Fitting an antibody Fv against an exposed strand and its arginine

An exposed strand asks a binder to pair with its backbone while also accommodating its side chains. On this target, a putative restriction endonuclease domain-containing protein from Cytophagales, that meant covering aliphatic and aromatic groups right beside a charged arginine.

Target sequence: MTSEEFYTFCQDNPTYKFERDPDGRIFVMPNTGGKTGIRNSKLNLRVGIWNEQTNAGEVFDSSTAFDLPDGSTRSPDVAWVSRERWDALTEQQQEKFPPVCPDFVIELLRADVRSPSDSLSVTKKKMTDVWIKNGCRLAWLIDPKSQTTHIFRANGEIQIIEGFDKSLSGETVLPGFTLTL

Starting Fv: VH: QVQLQQSGPRLVRPSQTLSLTCAISGDSSSDEFSSDSWIRQSPSRGLEWLGRTFPKLKGLNDYAVSVKSRITVNPDTSRNQFTLQLNSVTPEDTALYYCARSPFEFEYLFDFYFDYWGQGTLVTVSS VL: QSALTQPASVSGSPGQSITISCTGTSSDVGRYSYFNWYQQHPDKAPKVLLYEDSYRPSGVSSRFSGSKSGNTASLTISGLQAEDQADYHCSSHTSDGLLVFGGGTKLTVL

Here is the predicted structure of the unmutated complex.
């Protein structure tokens, strides 16, 4: 299935969420539960407020998928693309799945996963092998169950922040952005 | 238990359209992503997968390259059925036709196997 | 020609073990997908024996086992019985989801 065919397929089946790996395989993603939805909405709001004040780029929620350089199509819980990279896309590219890897992503681990360590280990590999490898500069994996945040940086560094009482920084990627969960 | 029951004509003339129906019963636990396929078998080609539909998804039909220009597989969810239409048949389309169902047990829509098969319908294409 | 190659026939004696191979003939078939195996007795529809290379559905004897190495899958039947005389089909698919069957293998139990 081509990227254009996949876009049409997703638009024709709006009650389901799909991703596509580099080999063209289609994944069916589960719907978000109510508590996870609240957390996602708050994360999008906080990044959105910062972006409205700075006009530094564009913010996307979990309903947007991105066509990545490795040929996959992925939908993070929160994404931010810099003004420069967003404006470099054509209008057609902006209307569909944008062919750009976000500069910043957040993935929120669902609290009701049957095997938390399996979900955590799978998602940690996604942060490295999908987001960072395709050009994401800063990626956060938030685990509400353990109240930890895993910070993935473009240089391969992984930092673990224990406790939601600690402030998270957008660093140089989102200058002046801070978030306490 | 899922059961697949086939119906349709056993003799079709060349250049006409072969039409078969498969009725599905007994499945109260259908996955939203199960798929329904048509498969045929002949001495010269063995088993040949022709195409599939995902009855609860829109716009995801896959067809074998050999028949892609002539085939349509349509779901009829109101009757819990699906159909094969194969246009412009020739004697090379003479075969034993099966319908089959694939459950969704994988996260990938393309990784499946057939756990339920219809009884088979021998279709002869001749004048 | 089929994208999956099986031997046309194999034979064995009761109690022996036999192995049927199924090999993808292109780099696209079998590399990115699982192999499935079906048993077909005369005048009957195929019946799934193995899926995802090696998993047995409920009701399939543990005498049937499977493995995969690269783009070659293998079906092994241990403790061969007269009832195992049948046609055996492998299947897999391309990365685009186009399903393919092997040419089939006729097993004769002598």
């Amino acid at each position: 299935m081509t990227s254009e065919e996949f876009y049409t397929f997703c638009q024709d089946n709006p009650t389901y969420k799909f991703e596509r790996d580099p080999d063209g395989r289609i994944f069916v993603m589960p719907n978000t539960g109510g508590k996870t939805g609240i957390r996602n909405s708050k994360l999008n709001l906080r990044v959105g407020i910062w972006n409205e004040q700075t006009n530094a780029g564009e913010v996307f929620d979990s309903s947007t998928a991105f066509d990545l350089p490795d040929g996959s199509t992925r939908s993070p819980d929160v994404a931010w693309v810099s003004r420069e990279r967003w404006d470099a896309l054509t209008e057609q590219q902006q209307e569909k799945f944008p062919p750009v890897c976000p500069d910043f992503v957040i993935e929120l681990l669902r609290a009701d996963v049957r095997s938390p360590s399996d979900s955590l280990s799978v998602t940690k590999k996604k942060m490295t092998d999908v987001w960072i490898k395709n050009g994401c500069r800063l990626a956060w994996l938030i685990d509400p169950k353990s109240q930890t945040t895993h910070i993935f940086r473009a240089n391969g560094e992984i930092q673990i922040i224990e406790g939601f009482d600690k402030s998270l920084s957008g660093e140089t990627v989102l200058p002046g952005f801070t978030l306490t969960l | 238990q899922v059961q697949l029951q086939q119906s349709g004509p056993r003799l079709v003339r060349p250049s006409q359209t072969l039409s078969l129906t498969c009725a599905i019963s007994g499945d109260s636990s259908s996955d939203e992503f199960s798929s329904d396929s048509w498969i045929r078998q002949s001495p010269s080609r063995g088993l040949e997968w022709l195409g599939r539909t995902f009855p609860k998804l829109k716009g995801l039909n896959d067809y074998a390259v050999s028949v892609k220009s002539r085939i349509t597989v349509n779901p009829d969810t109101s009757r819990n059925q699906f159909t094969l239409q194969l246009n412009s048949v020739t004697p090379e389309d003479t075969a034993l036709y099966y319908c089959a169902r694939s459950p969704f047990e994988f996260e990938y829509l393309f990784d499946f196997y057939f756990d339920y098969w219809g009884q088979g319908t021998l279709v002869t294409v001749s004048s | 020609q089929s994208a999956l190659t099986q031997p046309a026939s194999v034979s064995g004696s009761p109690g022996q073990s036999i192995t049927i191979s199924c090999t993808g003939t292109s780099s696209d078939v079998g590399r990115y997908s699982y192999f499935n195996w079906y048993q077909q007795h005369p005048d009957k529809a195929p019946k799934v024996l193995l899926y995802e290379d090696s998993y047995r559905p409920s009701g399939v004897s543990s005498r049937f086992s499977g493995s995969k190495s690269g783009n070659t899958a293998s079906l092994t039947i241990s403790g061969l019985q007269a009832e195992d005389q049948a046609d055996y089909h492998c299947s897999s698919h391309t990365s685009d989801g186009l399903l393919v069957f092997g040419g089939g293998t006729k097993l004769t139990v002598l």

Numbering runs sequentially along each chain and follows no antibody scheme. All structures and binding effects here were computed predictions, and none was measured.

Initially, heavy-chain Glu107 and Leu109 in CDR-H3 paired with the backbone of target Val28 and Ile26. CDR-H1 and CDR-H2 covered the neighbouring patch of target Phe9, Tyr16 and Phe18.

The first variant combined heavy-chain L60V and L109M. Leu60 had touched target Phe9, and Leu109 had rested against target Phe18, Ile26 and Val28. Taken as a pair, these replacements were predicted to bind far less tightly than the start. No reliable pose emerged, so a poorer hydrophobic fit was only a guess.

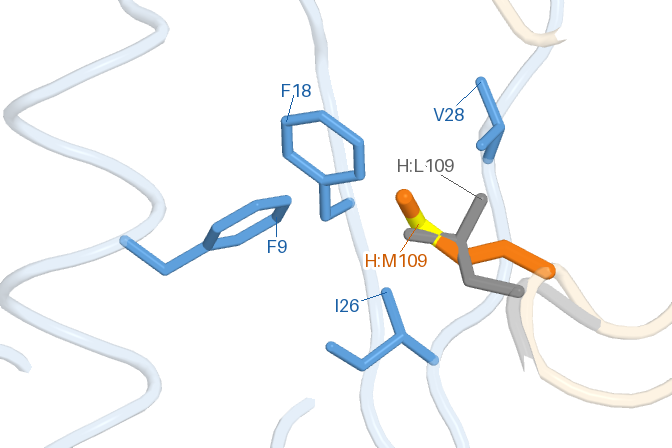
Heavy-chain L109M near target Phe18, Ile26 and Val28, with the old side chain gray, the new one orange and target residues blue. Each close-up shows one of several predicted models, with close polar atoms joined by dashes; the text goes by what most predictions agree on, which may be fewer bonds.

Next came heavy-chain F33M and L57Y. Phe33 had contacted target Tyr16, Phe18 and Val28, while Leu57 had met target Phe9, Asn13 and Tyr16. For this variant, predicted binding deteriorated sharply, and the start remained the working design. The complex could not be placed with confidence, leaving the cause open.

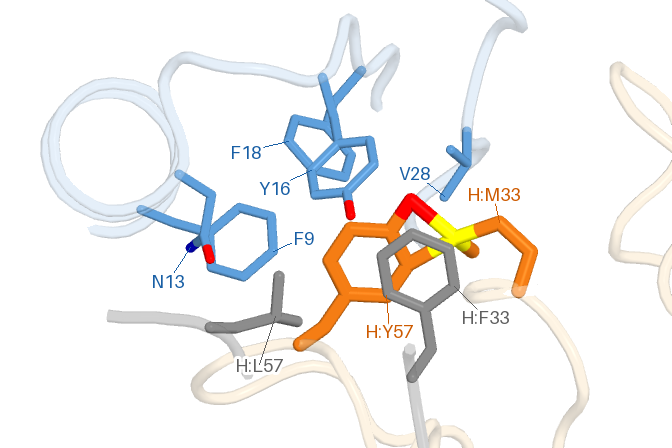
Heavy-chain F33M and L57Y among target Phe9, Asn13, Tyr16, Phe18 and Val28.

Heavy-chain F106G and F110G removed two rings from CDR-H3. Phe106 had made no consistent contact, whereas Phe110 had lain against target Arg25 and Ile26. With both installed, the Fv was expected to be a far superior binder, and it became the working design. Neither glycine held a steady contact, and light-chain Tyr32 lost its backbone hydrogen bond to target Arg25, so contacts did not explain the gain. Less bulk or a freer backbone may have helped the loop settle against the strand.

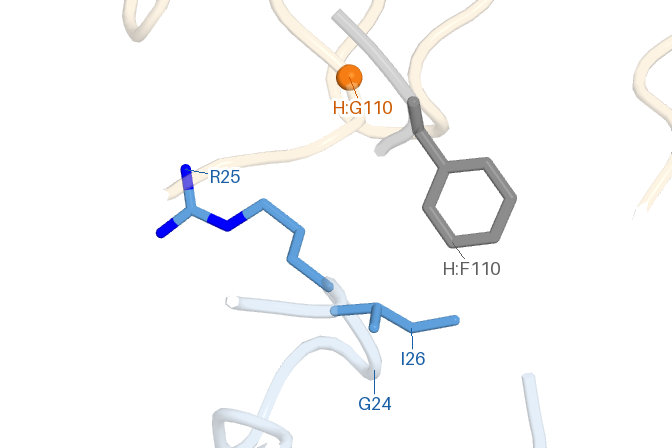
Heavy-chain F110G beside target Gly24, Arg25 and Ile26.

Heavy-chain E107Y replaced a glutamate that had paired with target Val28 through its backbone. Taken alone, it was predicted to bind less tightly than the working design. Tyrosine kept that bond and added packing against target Pro30. Losing the negative charge may have cost more than the ring supplied.

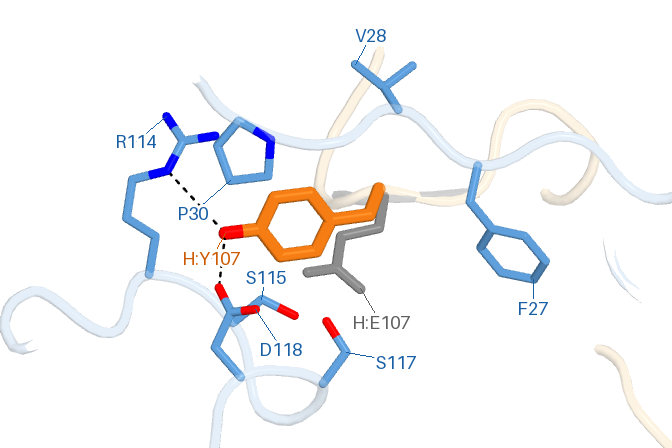
Heavy-chain E107Y with target Phe27, Val28, Pro30 and Arg114.

Light-chain D96G removed a CDR-L3 carboxylate that had no stable target contact. For this variant, modelled binding persisted about unchanged, and the aspartate stayed. Glycine found no partner either, consistent with a peripheral position.

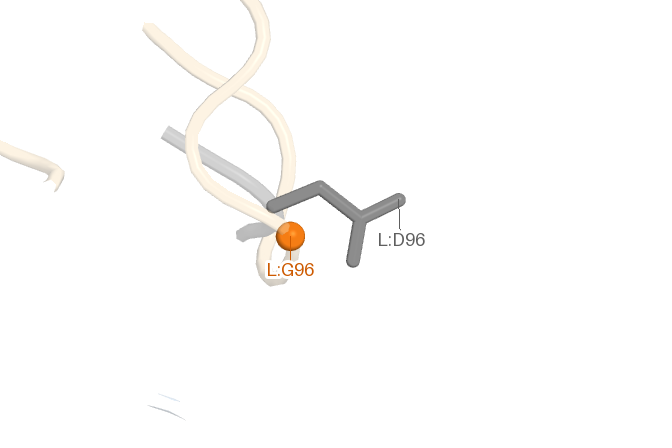
Light-chain D96G, with no target residue near enough to draw.

Heavy-chain E107L and L109W altered both strand-pairing residues. Glu107 had bonded to target Val28, and Leu109 had bonded to target Ile26 while touching both. With these installed, the Fv was predicted to be a far inferior binder. There was no trustworthy pose to inspect, although tryptophan may have been too large for the leucine's place.

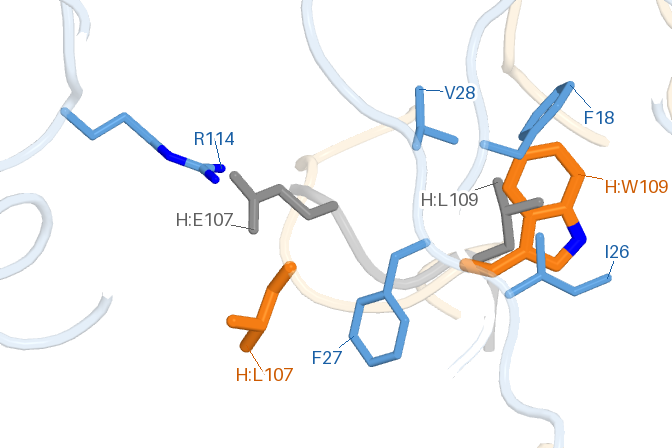
Heavy-chain E107L and L109W laid onto the earlier pose, near target Phe18, Ile26, Phe27 and Val28.

Heavy-chain L57F was then paired with E107Y. In the working design, Leu57 touched target Asn13 and Tyr16, and Glu107 bonded to target Val28. Together they were expected to bind less tightly. Phe57 additionally reached target Phe9, Phe18 and Val28, and Tyr107 kept its bond and touched target Asp118, but heavy-chain Phe33 lost target Phe18. The two heavy-chain phenylalanines may have competed for one patch.

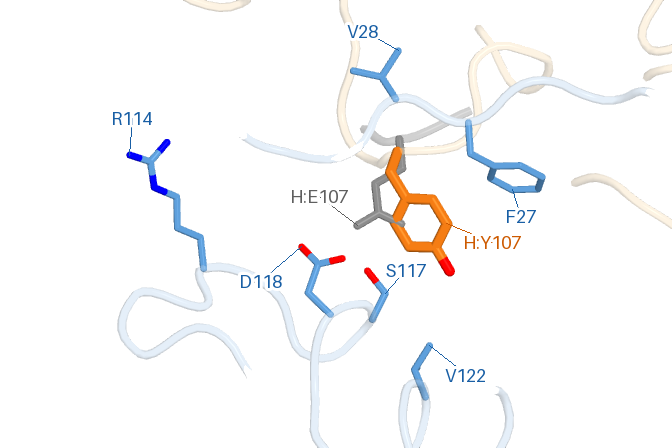
Heavy-chain E107Y near target Phe27, Val28, Arg114 and Asp118.

Another variant combined heavy-chain F33I, E107Y and Y108D. Phe33 had covered target Tyr16, Phe18 and Val28, Glu107 had paired with target Val28, and Tyr108 had leaned on target Arg25 and Phe27. For this combination, predicted binding improved, and all three were carried forward. Ile33 retained target Tyr16 and Val28, and Tyr107 kept the backbone bond. Asp108 still touched target Phe27 and formed a salt bridge with Arg25.

That arginine also gained a salt bridge from heavy-chain Asp111 and a backbone hydrogen bond from Gly110. Heavy-chain Leu60 picked up target Ile26, while heavy-chain Glu32 stopped packing against target Tyr16. Charge pairing around the arginine was a plausible reason for the gain, but no variant isolated Y108D.

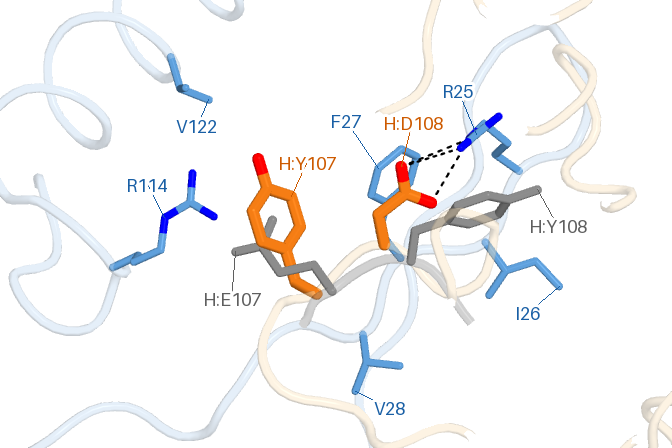
Heavy-chain E107Y and Y108D along target Arg25, Ile26, Phe27 and Val28.

Heavy-chain L109W and G110D came with light-chain H93T. Leu109 had held target Ile26 and Val28, Gly110 had bonded to target Arg25, and His93 had grazed that arginine. With these installed, the Fv was modelled as a much poorer binder. Trp109 touched target Ile26 and Phe27 but lost the backbone pairing. Asp110 bridged to target Arg25, yet heavy-chain Asp108 and Asp111 lost their bridges, and Thr93 made no lasting contact. The large indole may have pushed the loop out of register.

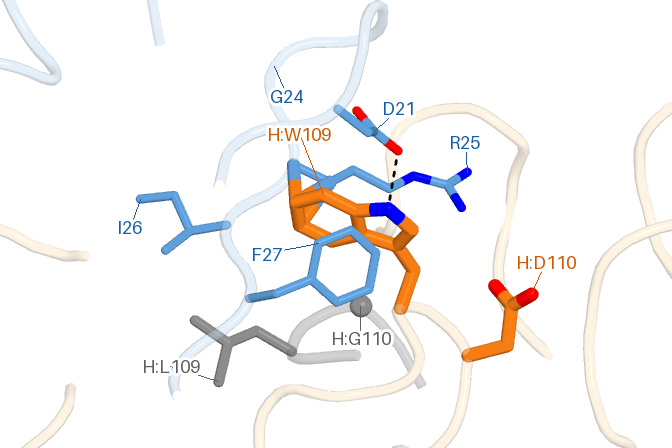
Heavy-chain L109W and G110D near target Arg25, Ile26 and Phe27, with the old binder laid onto the new pose.

Heavy-chain Y107A and G110W were tried with light-chain D96Y. Tyr107 and Gly110 had made backbone bonds to target Val28 and Arg25 respectively, and Asp96 had brushed target Asp23 and Arg25. As a set, they were predicted to bind less tightly than the working design. Ala107 kept its bond and added one to target Ser115, Trp110 lay against target Gly24 and Arg25, and Tyr96 had no steady partner. Light-chain Thr94 lost a backbone bond to target Arg25, and light-chain Ser95 left target Asp23, suggesting that added bulk had displaced CDR-L3.

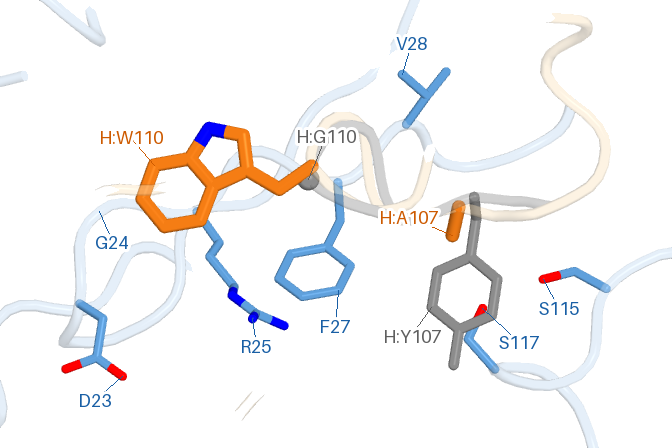
Heavy-chain Y107A and G110W with target Gly24, Arg25, Val28 and Ser115.

Heavy-chain G59M and G110Q gave side chains to glycines that had, respectively, skimmed target Phe9 and bonded to target Arg25. For this variant, computed binding deteriorated greatly. Met59 only grazed target Phe9 and Asp12, while Gln110 touched target Arg25 and bonded to the Ile26 backbone. The arginine lost heavy-chain Asp111 and light-chain Ser33 as partners, and heavy-chain Leu60 lost target Ile26. Glutamine may have intruded on the polar network.

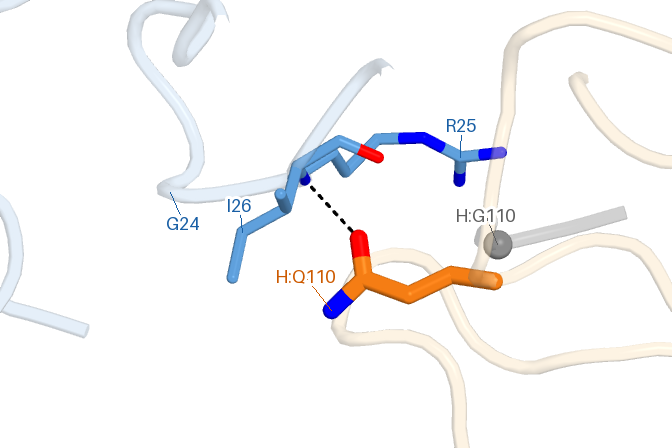
Heavy-chain G110Q beside target Gly24, Arg25 and Ile26.

Heavy-chain K58R and G110H accompanied light-chain E52D. Lys58 and Gly110 had made backbone bonds to target Asn13 and Arg25 respectively, and Glu52 had no regular contact. With these installed, the Fv was expected to be an inferior binder. Arg58 kept its bond, and Asp52 remained uninvolved. His110 contacted target Arg25 and bonded to the Ile26 backbone, but the heavy-chain Asp111 bridge disappeared, as did the contact of light-chain Ser95 with target Asp23. Crowding again seemed plausible.

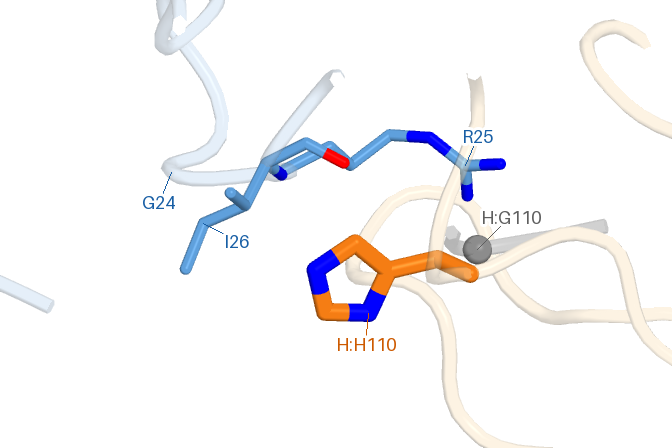
Heavy-chain G110H beside target Gly24, Arg25 and Ile26.

Heavy-chain K58S and D108W were combined with light-chain D96Q. Lys58 had bonded to target Asn13, Asp108 had engaged target Arg25 and Phe27, and Asp96 had lightly touched target Asp23 and Arg25. Taken together, they were predicted to bind less tightly. Ser58 preserved the backbone bond, and Gln96 brushed target Asp23. Trp108 covered target Arg25 and Phe27 without a salt bridge, heavy-chain Gly110 and Asp111 released the arginine, and heavy-chain Leu60 lost target Ile26. Aromatic packing apparently could not replace the charge network.

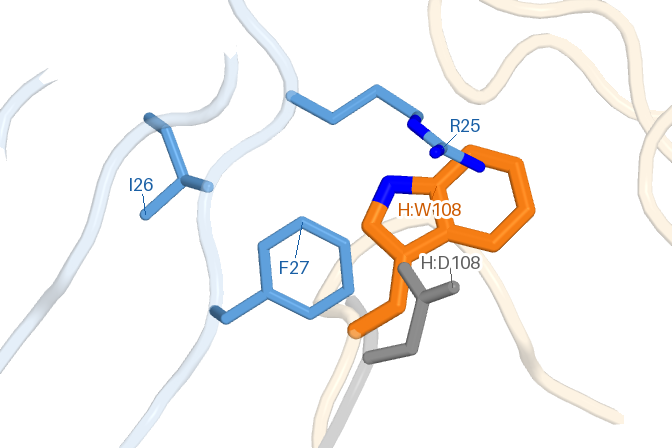
Heavy-chain D108W with target Arg25, Ile26 and Phe27.

Light-chain H93S shortened a residue at the fringe of target Arg25. For this variant, predicted binding improved, and it became the working design. Serine also only grazed the arginine, so contacts offered no explanation, though a smaller side chain may have left its neighbours more room.

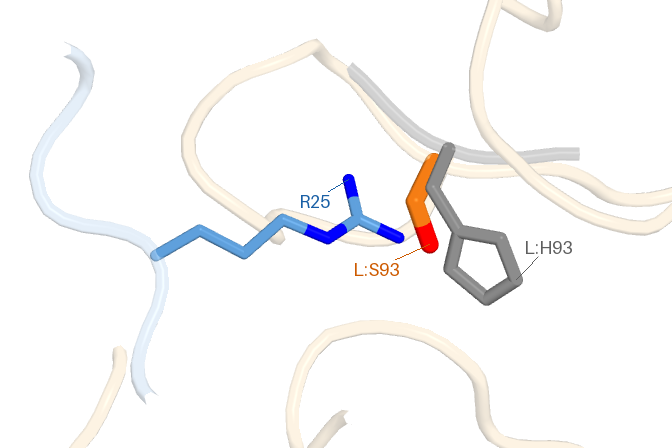
Light-chain H93S near target Arg25.

That design was the best overall, carrying heavy-chain F33I, F106G, E107Y, Y108D and F110G plus light-chain H93S. It had a confidently modelled interface and was predicted to bind far better than the start.

Final Fv: VH: QVQLQQSGPRLVRPSQTLSLTCAISGDSSSDEISSDSWIRQSPSRGLEWLGRTFPKLKGLNDYAVSVKSRITVNPDTSRNQFTLQLNSVTPEDTALYYCARSPFEGYDLGDFYFDYWGQGTLVTVSS VL: QSALTQPASVSGSPGQSITISCTGTSSDVGRYSYFNWYQQHPDKAPKVLLYEDSYRPSGVSSRFSGSKSGNTASLTISGLQAEDQADYHCSSSTSDGLLVFGGGTKLTVL

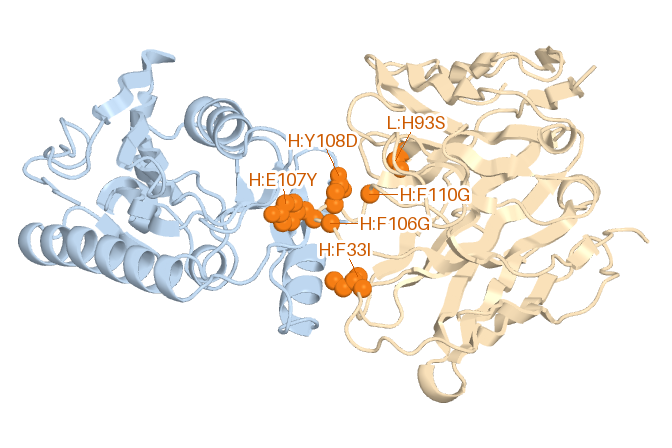
The whole final complex, with the target pale blue, the binder pale orange and side chains that differ from the start as orange spheres.

The predictions favored backbone pairing from heavy-chain positions 107 and 109 to target Val28 and Ile26, with leucine at 109. Tyrosine at 107 was unfavorable alone and may simply have been carried along. Heavy-chain Ile33, Leu57, Leu60 and Phe104 supplied hydrophobic cover, while heavy-chain position 58 held target Asn13 through a backbone bond.

Around target Arg25, they favored carboxylates at heavy-chain 108 and 111, glycine at heavy-chain 110 (introduced alongside Gly106), a small serine at light-chain 93, and hydrogen bonds from light-chain Ser33 and Thr94. They disfavored variants that replaced heavy-chain Leu109, put a ring at heavy-chain 57, or restored bulk at heavy-chain 108 or 110, although all of those involved several replacements at once. Extra contacts tended not to pay when they disturbed the strand pairing or the arginine's partners.